The target here is the CRISPR-associated endoribonuclease Cas2 from Actinomycetes, possibly one domain of it. Cas2 proteins are best known for helping Cas1 add new spacers to CRISPR arrays. The binder is a nanobody of 123 residues, and both chains are numbered sequentially from their first residue. Every structure and every binding effect described below is computed, not measured, so whether any of these designs really binds is unknown.

The target's sequence: MWAIVMFDLPVQTKEQRREATAYRHLLKDLGFQMVQLSVYARYSVTSATSLRLASTLSAYLPKGGEVRILRVTDRQWSQGFRFCNGDPSDIEQAPAPLLLF

The nanobody at the outset: QVQLVESGGGLVQAGGSLRLSCAASGSISSIVIMGWYRQAPGKERELVAAIFLSGTTNYADSVKGRFTISRDNAKNTVYLQMNSLKPEDTAVYYCNFRDDKSILDDDPDGDYWGKGTPVTVSS

Predicted starting complex, target first:
Amino acid sequence: MWAIVMFDLPVQTKEQRREATAYRHLLKDLGFQMVQLSVYARYSVTSATSLRLASTLSAYLPKGGEVRILRVTDRQWSQGFRFCNGDPSDIEQAPAPLLLF
Amino acid sequence: QVQLVESGGGLVQAGGSLRLSCAASGSISSIVIMGWYRQAPGKERELVAAIFLSGTTNYADSVKGRFTISRDNAKNTVYLQMNSLKPEDTAVYYCNFRDDKSILDDDPDGDYWGKGTPVTVSS
């Protein structure tokens, strides 16, 4: 099971940038890895829903920020596509087959 | 069996300072979040400050610029330096430690609370 955290945080002021950095550090401390800018993912062998993860990420969300937490199965994750510069042959984990993107 | 022991509370005059500390007794796993909460009579418990494993901090607006949280990971200890104290800071202060399992797996065994230390700020 993969947990995916996506956020949009204000970064106009020094204080806002400090708070956004702190939020990213919290995710890393919880074992999340950045997969794209403002998109973090963590694998877990358990399928259990974590209400405490949700409440924790809500509690430390910077003012004016937004966060979404999704969970996907191993199959849904592995069936995903990744492209870099529009050329899937340049990415080390390009899906086979390359059909539509 | 893990117990959190707070110290450093007491009676202080407005404008004064106190330093709270909280240490874990026993063996605990890696603590992701260490924090201080307070509860005044007739009010709900509120977050005062938190410090993450990375060393970054989060403060309630009412204490920013006056309070400083810090942690010593080797000793499993959290500190709260409270400066420019106001009568409104009067409360029972509780420390809280959370490991990754309590947050990620909803495991209450990794969510530790102290018994609280009273702080009274006289005018």

The site on Cas2 is mostly helical. One stretch offers Ala22, His25, Leu26, Asp29 and Leu30; another runs from Leu51, Arg52 and Leu53 to Thr56, Ala59 and Tyr60. Between them lie Arg42, on a strand, and the loop residues Thr49 and Ser50. So the surface mixes greasy side chains, one exposed aromatic ring, an acid and two arginines. The nanobody meets it with all three of its binding loops, CDR1, CDR2 and CDR3. The starting design is the first current lead, and each variant is compared with whichever design holds that place.

What happens if three CDR3 residues change together: serine 102 to arginine, aspartate 106 to glycine and aspartate 111 to serine? This variant underperforms the current lead by a wide margin in silico, and the lead stays. In the lead, the backbone of Ser102 hydrogen-bonds to target Arg52, Asp106 bonds to Ser50 and to the backbone of Leu51 and Arg52, and Asp111 forms a salt bridge with Arg52. The variant has no dependable predicted placement. Losing two acids beside an arginine probably hurts, but the three mutations are not separated.

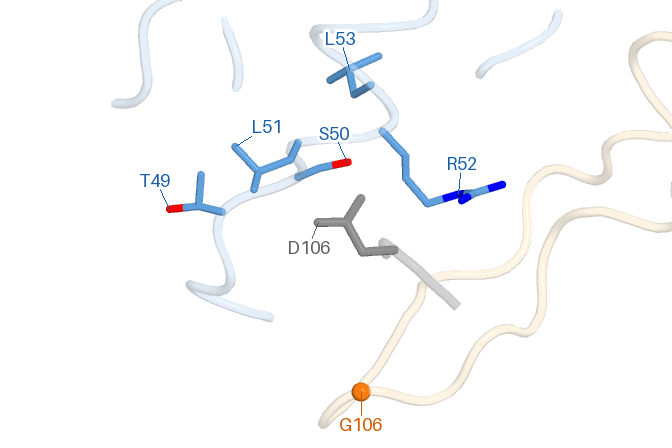
Aspartate 106 to glycine, laid onto the earlier design's pose: old side chain gray, new one orange, target residues Thr49, Ser50, Leu51, Arg52 and Leu53 blue. Throughout, dashed lines are the polar contacts of just the one model drawn; only those that persist from model to model count as bonds in the text.

Can CDR1 give up a side chain while CDR2 gains a greasier one, with isoleucine 33 to glycine and threonine 56 to leucine? In silico the pair falls far below the current lead, which is kept. Ile33 had rested against target Leu26 and Tyr60, and Thr56 against Ala22 and His25; neither replacement can be placed reliably. Glycine has no side chain to cover a greasy patch, which may be part of the trouble, though leucine 56 could share the blame.

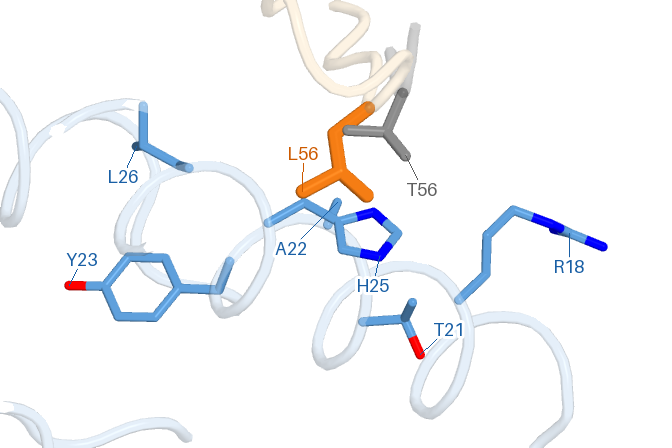
Threonine 56 to leucine, laid onto the earlier design's pose, with target residues Arg18, Thr21, Ala22, Tyr23, His25 and Leu26.

How does CDR3 take leucine 104 to methionine, aspartate 105 to glutamine and aspartate 106 to histidine? It is another heavy predicted loss, and the current lead is unchanged. Leu104 had covered Leu30, Arg42 and Leu53 on the target while its backbone bonded to Ser50. Asp105 only grazed Thr46 and Ser50, whereas Asp106 held Ser50 and the Leu51–Arg52 backbone. The new contacts cannot be trusted. Histidine lacks aspartate's firm negative charge, a plausible handicap near Arg52, but the trio hides which mutation matters most.

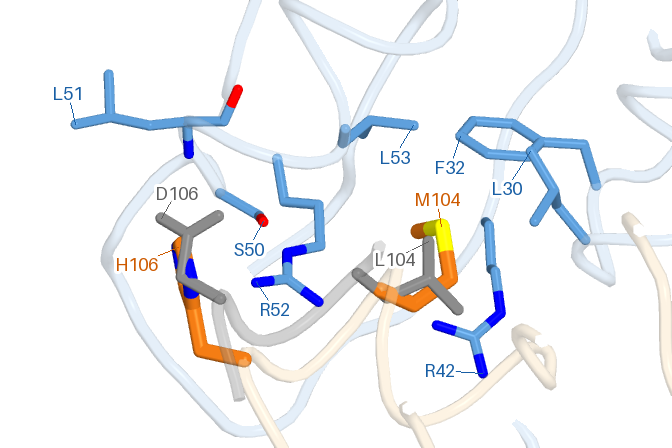
Leucine 104 to methionine and aspartate 106 to histidine, with target residues Leu30, Phe32, Arg42, Ser50, Leu51, Arg52 and Leu53.

What does a single small mutation in CDR2 do, serine 54 to glycine? The variant plainly underperforms in silico, though less severely than a collapse, and the current lead remains. Ser54 had touched target His25 with its side chain and bonded to Asp29 through its backbone. With glycine, the model gives no placement worth reading. Since this mutation stands alone, the result points at position 54 itself, and the likeliest reason is the missing side chain against His25.

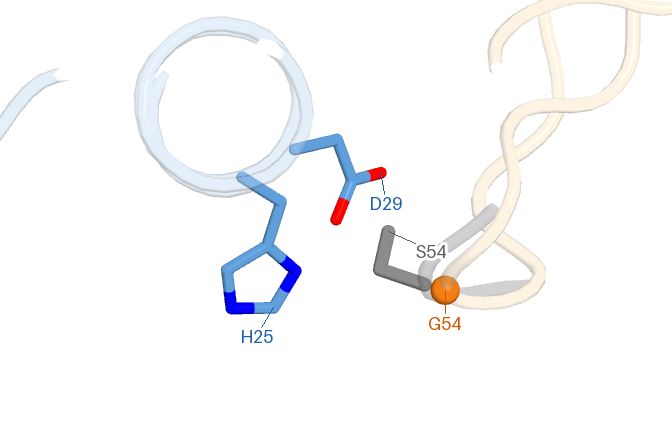
Serine 54 to glycine, with target residues His25 and Asp29.

And in CDR1, valine 32 to asparagine? This single mutation underperforms the current lead by a large predicted margin and is dropped. Val32 had lain against Asp29 and Leu30 of the target; asparagine in its place leaves no settled interface in the model. A polar side chain is probably a poor partner for Leu30, where valine offered a greasy one.

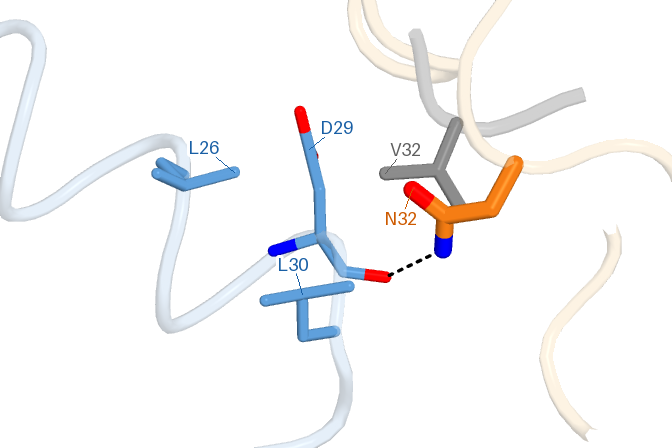
Valine 32 to asparagine, with target residues Leu26, Asp29 and Leu30.

Suppose serine 54 becomes valine in CDR2 while serine 102 becomes threonine in CDR3. Does the pair hold up? Not in silico: it lands far behind the current lead, which stands. Ser54's contact with His25 and its backbone bond to Asp29 can no longer be read from the model, nor can the backbone bond from position 102 to Arg52. Valine cannot hydrogen-bond through its side chain as serine can, which may matter beside His25, but threonine 102 is a second suspect.

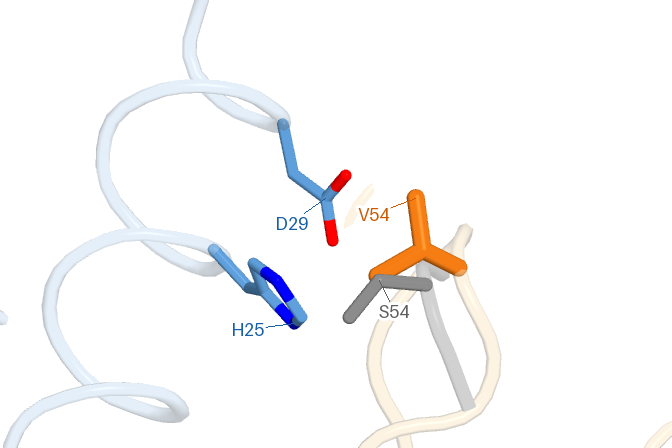
Serine 54 to valine, with target residues His25 and Asp29.

What if CDR3's isoleucine 103 is exchanged for threonine? The variant is predicted to be far worse, so the current lead keeps its isoleucine. That residue had nestled among target Leu30, Leu53 and Thr56, with its backbone bonded to Ser50 and to the backbone of Leu53. No reliable arrangement replaces this. Threonine is smaller and more polar, so it probably fills a greasy setting less well.

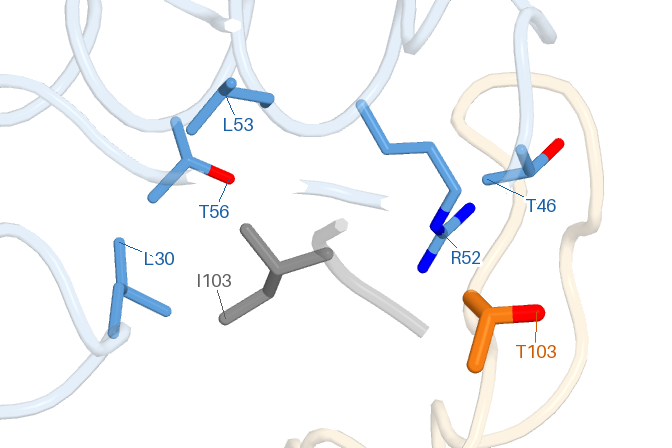
Isoleucine 103 to threonine, laid onto the earlier design's pose, with target residues Leu30, Thr46, Arg52, Leu53 and Thr56.

Would an acid serve at that position, isoleucine 103 to aspartate, if aspartate 107 also became tryptophan? The pair underperforms badly in silico, and the current lead carries on. Isoleucine's contacts with Leu30, Leu53 and Thr56 are again without a trustworthy successor, while Asp107 had merely brushed Arg52. A charge set among leucines is a likely cause, yet the large tryptophan cannot be cleared.

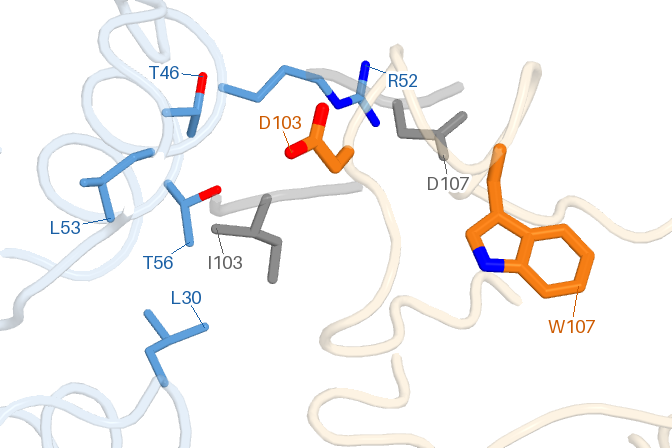
Isoleucine 103 to aspartate and aspartate 107 to tryptophan, laid onto the earlier design's pose, with target residues Leu30, Thr46, Arg52, Leu53 and Thr56.

Then what about a larger greasy residue, isoleucine 103 to phenylalanine? Once more the variant sits far below the current lead in silico and is not kept. Phenylalanine would preserve the greasy character facing Leu30 and Leu53, yet the model finds no firm placement for it. Because this mutation is alone, size is the natural suspect: the ring may be too bulky for the space isoleucine occupies.

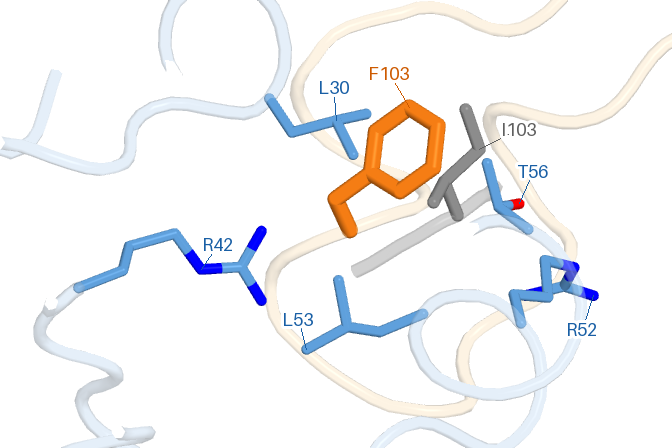
Isoleucine 103 to phenylalanine, with target residues Leu30, Arg42, Arg52, Leu53 and Thr56.

Can a run of three CDR3 acids be neutralized, with aspartate 105 to isoleucine, aspartate 106 to serine and aspartate 107 to glycine? The predicted outcome is much worse, and the current lead is untouched. Asp105 and Asp107 had only light contact with the target, whereas Asp106 bonded to Ser50 and to the backbone of Leu51 and Arg52. None of these can be read with confidence afterwards. Serine is polar but uncharged, so lost attraction to Arg52 may contribute, without being isolated.

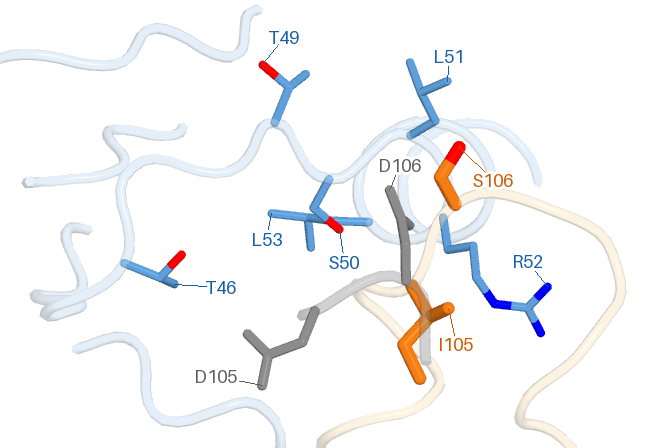
Aspartate 105 to isoleucine and aspartate 106 to serine, laid onto the earlier design's pose, with target residues Thr46, Thr49, Ser50, Leu51, Arg52 and Leu53.

How do two threonines fare, phenylalanine 52 to threonine in CDR2 and aspartate 105 to threonine in CDR3? This variant outperforms the current lead by a large margin in silico and becomes the new lead, carrying both mutations. Phe52 had spanned target Ala22, Leu26 and Tyr60; Thr52 keeps only Tyr60, and Thr105 just skims Ser50. Elsewhere, Ile33 lets go of Leu26, and Leu47 and Ala50 ease off Tyr60. In return, Thr56 meets Tyr60, Asp100 meets Leu30, and Ser102 gains a hydrogen bond to Arg52. This exchange does not clearly explain so large a gain, nor say which threonine earns it.

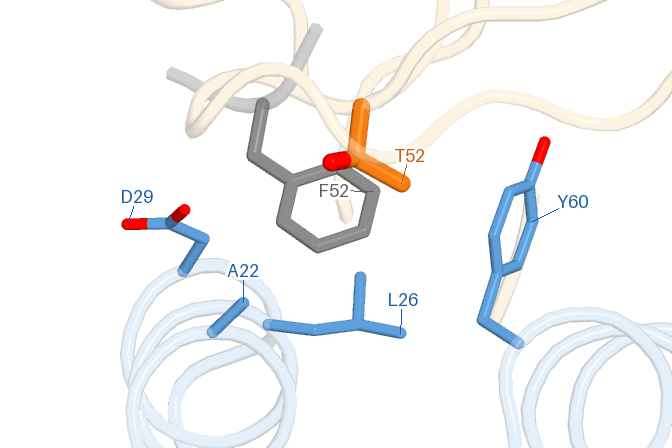
Phenylalanine 52 to threonine, with target residues Ala22, Leu26, Asp29 and Tyr60.

On this new background, does CDR3 accept isoleucine 103 to lysine, aspartate 106 to isoleucine and aspartate 111 to tyrosine? It does not, by prediction: the variant is far worse and the current lead holds. Ile103 still sat against Leu30, Leu53 and Thr56, Asp106 still bonded to Ser50 and the neighboring backbone, and Asp111 still paired with Arg52. The replacements have no dependable pose. Swapping two acids for uncharged residues near Arg52 and adding a positive charge looks unfavorable, though the shares are unknown.

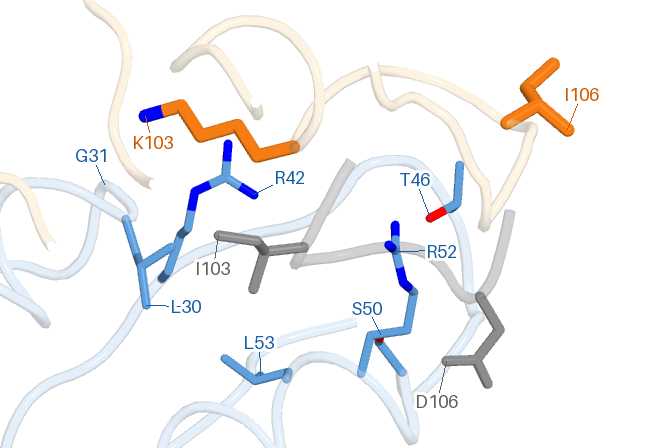
Isoleucine 103 to lysine and aspartate 106 to isoleucine, laid onto the earlier design's pose, with target residues Leu30, Gly31, Arg42, Thr46, Ser50, Arg52 and Leu53.

What follows from leucine 53 to arginine in CDR2? The variant outperforms the current lead in silico, a plain gain, and takes its place. Leu53 had leaned on target Asp29; Arg53 still does, and adds a salt bridge to it. The only loss noted is Leu104's contact with target Phe32. Opposite charges attract, so arginine probably suits Asp29 better than a greasy side chain does.

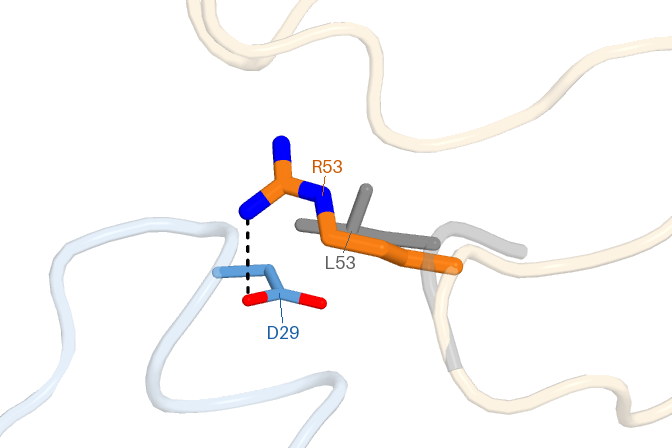
Leucine 53 to arginine, with target residue Asp29.

Is the side chain at CDR2 position 56 needed, if threonine 56 goes to glycine? The variant neither outperforms nor underperforms in silico; it is about level, and the current lead is retained. Thr56 had rested on Tyr60, while Gly56 hardly reaches Ala22 and Tyr60. Meanwhile Thr52 meets Leu26, and Ser54 contacts His25 and hydrogen-bonds to it. Those new contacts may offset the lost one.

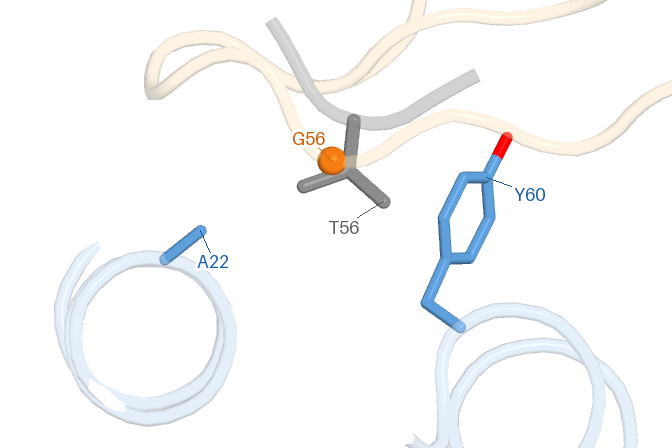
Threonine 56 to glycine, with target residues Ala22 and Tyr60.

What about aspartate 100 to alanine in CDR3? Again the prediction is roughly a tie, and the current lead stays as it is. Asp100 lies against target Leu30, and so does Ala100. The preserved contact fits the flat result; the charge seems to add little here.

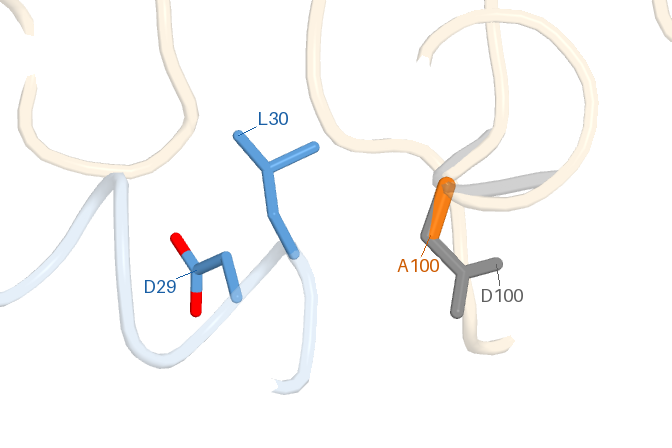
Aspartate 100 to alanine, with target residues Asp29 and Leu30.

Could CDR1 carry something bigger, valine 32 to tyrosine, together with proline 108 to alanine in CDR3? The pair underperforms severely in silico, leaving the current lead in place. Val32 had covered Asp29 and Leu30, Pro108 had only skirted Arg52, and neither newcomer is placed reliably. Tyrosine is much larger than valine and may not fit the same space, though the proline change muddies the verdict.

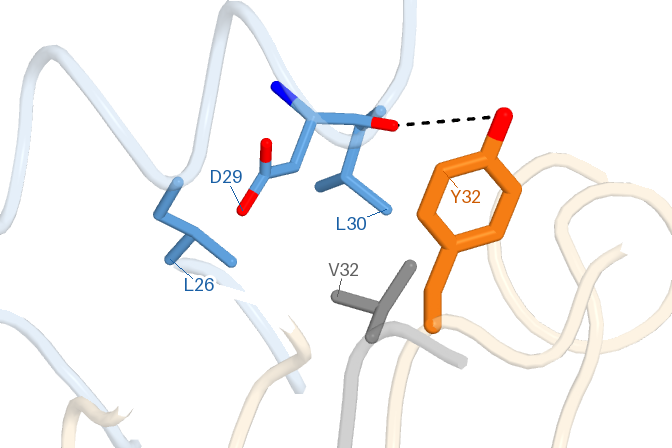
Valine 32 to tyrosine, with target residues Leu26, Asp29 and Leu30.

Now aspartate 100 to alanine returns in company, with leucine 104 to valine and glycine 110 to glutamine. Where does the trio land? It outperforms the current lead in silico, a plain gain, and all three mutations move into the new lead. Ala100 stays on Leu30. Val104 keeps Arg42 and the backbone bond to Ser50, but trades Leu53 for Leu30. Position 110 has no steady target contact before or after, and Asp106 loses its bond to the Leu51 backbone. Alanine 100 alone was neutral, so the gain seems to need its companions; the contacts do not show how.

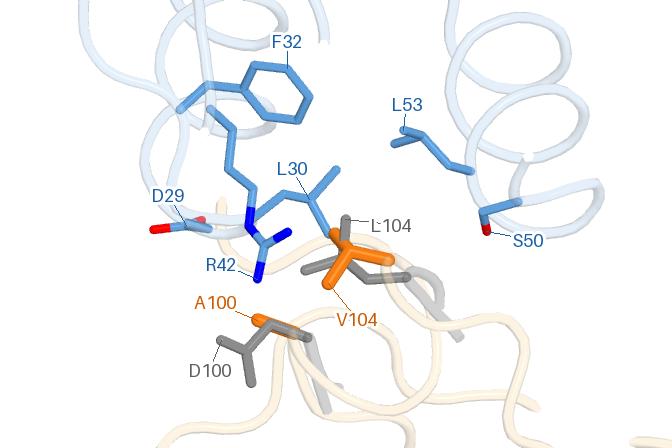
Leucine 104 to valine and aspartate 100 to alanine, with target residues Asp29, Leu30, Phe32, Arg42, Ser50 and Leu53.

Does aspartate 107 to serine, in CDR3, shift the balance? Hardly: the variant performs about the same in silico, and the current lead is kept. Asp107 and Ser107 both make only fleeting contact with target Arg52, while neighboring Pro108 settles against that arginine. A residue at the margin of the interface probably has little to lose.

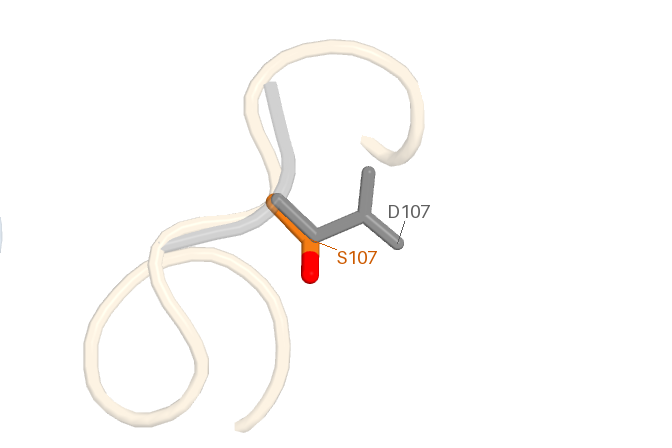
Aspartate 107 to serine, with no target residue close enough to be drawn.

Finally for CDR2, how does the loop take alanine 50 to valine, threonine 56 to arginine and asparagine 58 to serine? Badly, in silico: the variant is far worse, and the current lead survives. Position 50 grazes Tyr60 either way. Arg56 stays on Tyr60 and even bonds to its backbone, and Asp106 gains a backbone bond to Ser50. But Ser58 loses the Tyr60 contact that Asn58 made, and Ile33 loses its own. Thinner cover over the ring may be the cost, though the mutations are not separated.

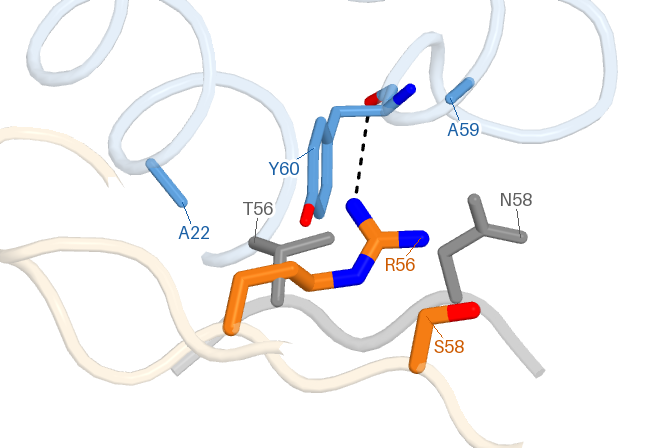
Threonine 56 to arginine and asparagine 58 to serine, with target residues Ala59 and Tyr60, and Ala22 nearby.

The overall best is therefore the lead that took in alanine 100, valine 104 and glutamine 110, on top of threonine 52, arginine 53 and threonine 105. It is predicted to be far better than the starting design, with a confidently modelled interface.

The best design's sequence: QVQLVESGGGLVQAGGSLRLSCAASGSISSIVIMGWYRQAPGKERELVAAITRSGTTNYADSVKGRFTISRDNAKNTVYLQMNSLKPEDTAVYYCNFRDAKSIVTDDPDQDYWGKGTPVTVSS

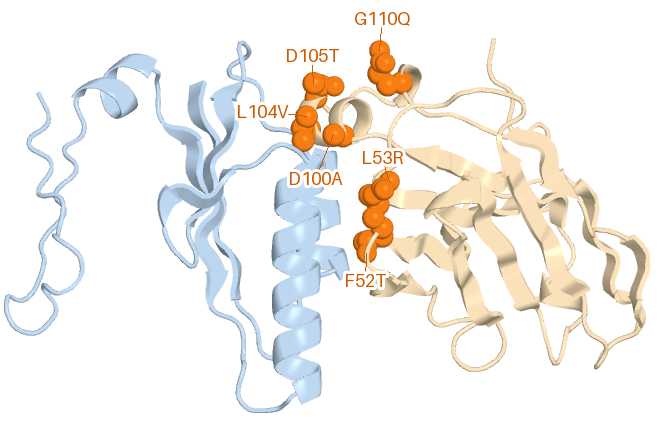
The whole final complex, target pale blue and binder pale orange, with the side chains that differ from the start shown as orange spheres.

What, then, do the predictions favor against this face of Cas2? At the center, keep isoleucine at 103, among Leu30, Leu53 and Thr56: threonine and phenylalanine each fail alone, and aspartate and lysine fail in company. Keep valine at 32, against Asp29 and Leu30; asparagine fails alone, and tyrosine fails alongside another change. At 104 a greasy side chain suits Leu30 and Arg42. Valine appears in a winning set and methionine in a losing one, so the exact preference is unsettled.

Charge matters at the edges. Arginine at 53 pairs with Asp29, the clearest single gain. Acids at 106 and 111 face Arg52 and its surroundings, and every set that removes them does badly, though neither was tested alone. Serine at 54, near His25, is worth keeping, since glycine there costs plainly. Around Tyr60, threonine at 52 belongs to a strong pairing, and Ile33 and Asn58 are prudent to retain, though their replacements were only tried in groups.

Other places are more forgiving: glycine at 56, alanine at 100 and serine at 107 each change little alone. That tolerance is not a license for any side chain, because leucine or arginine at 56 and tryptophan or glycine at 107 appear only in failing sets. Above all, the predictions advise against putting polar, charged or oversized residues at 103, and against stripping the acids that face Arg52.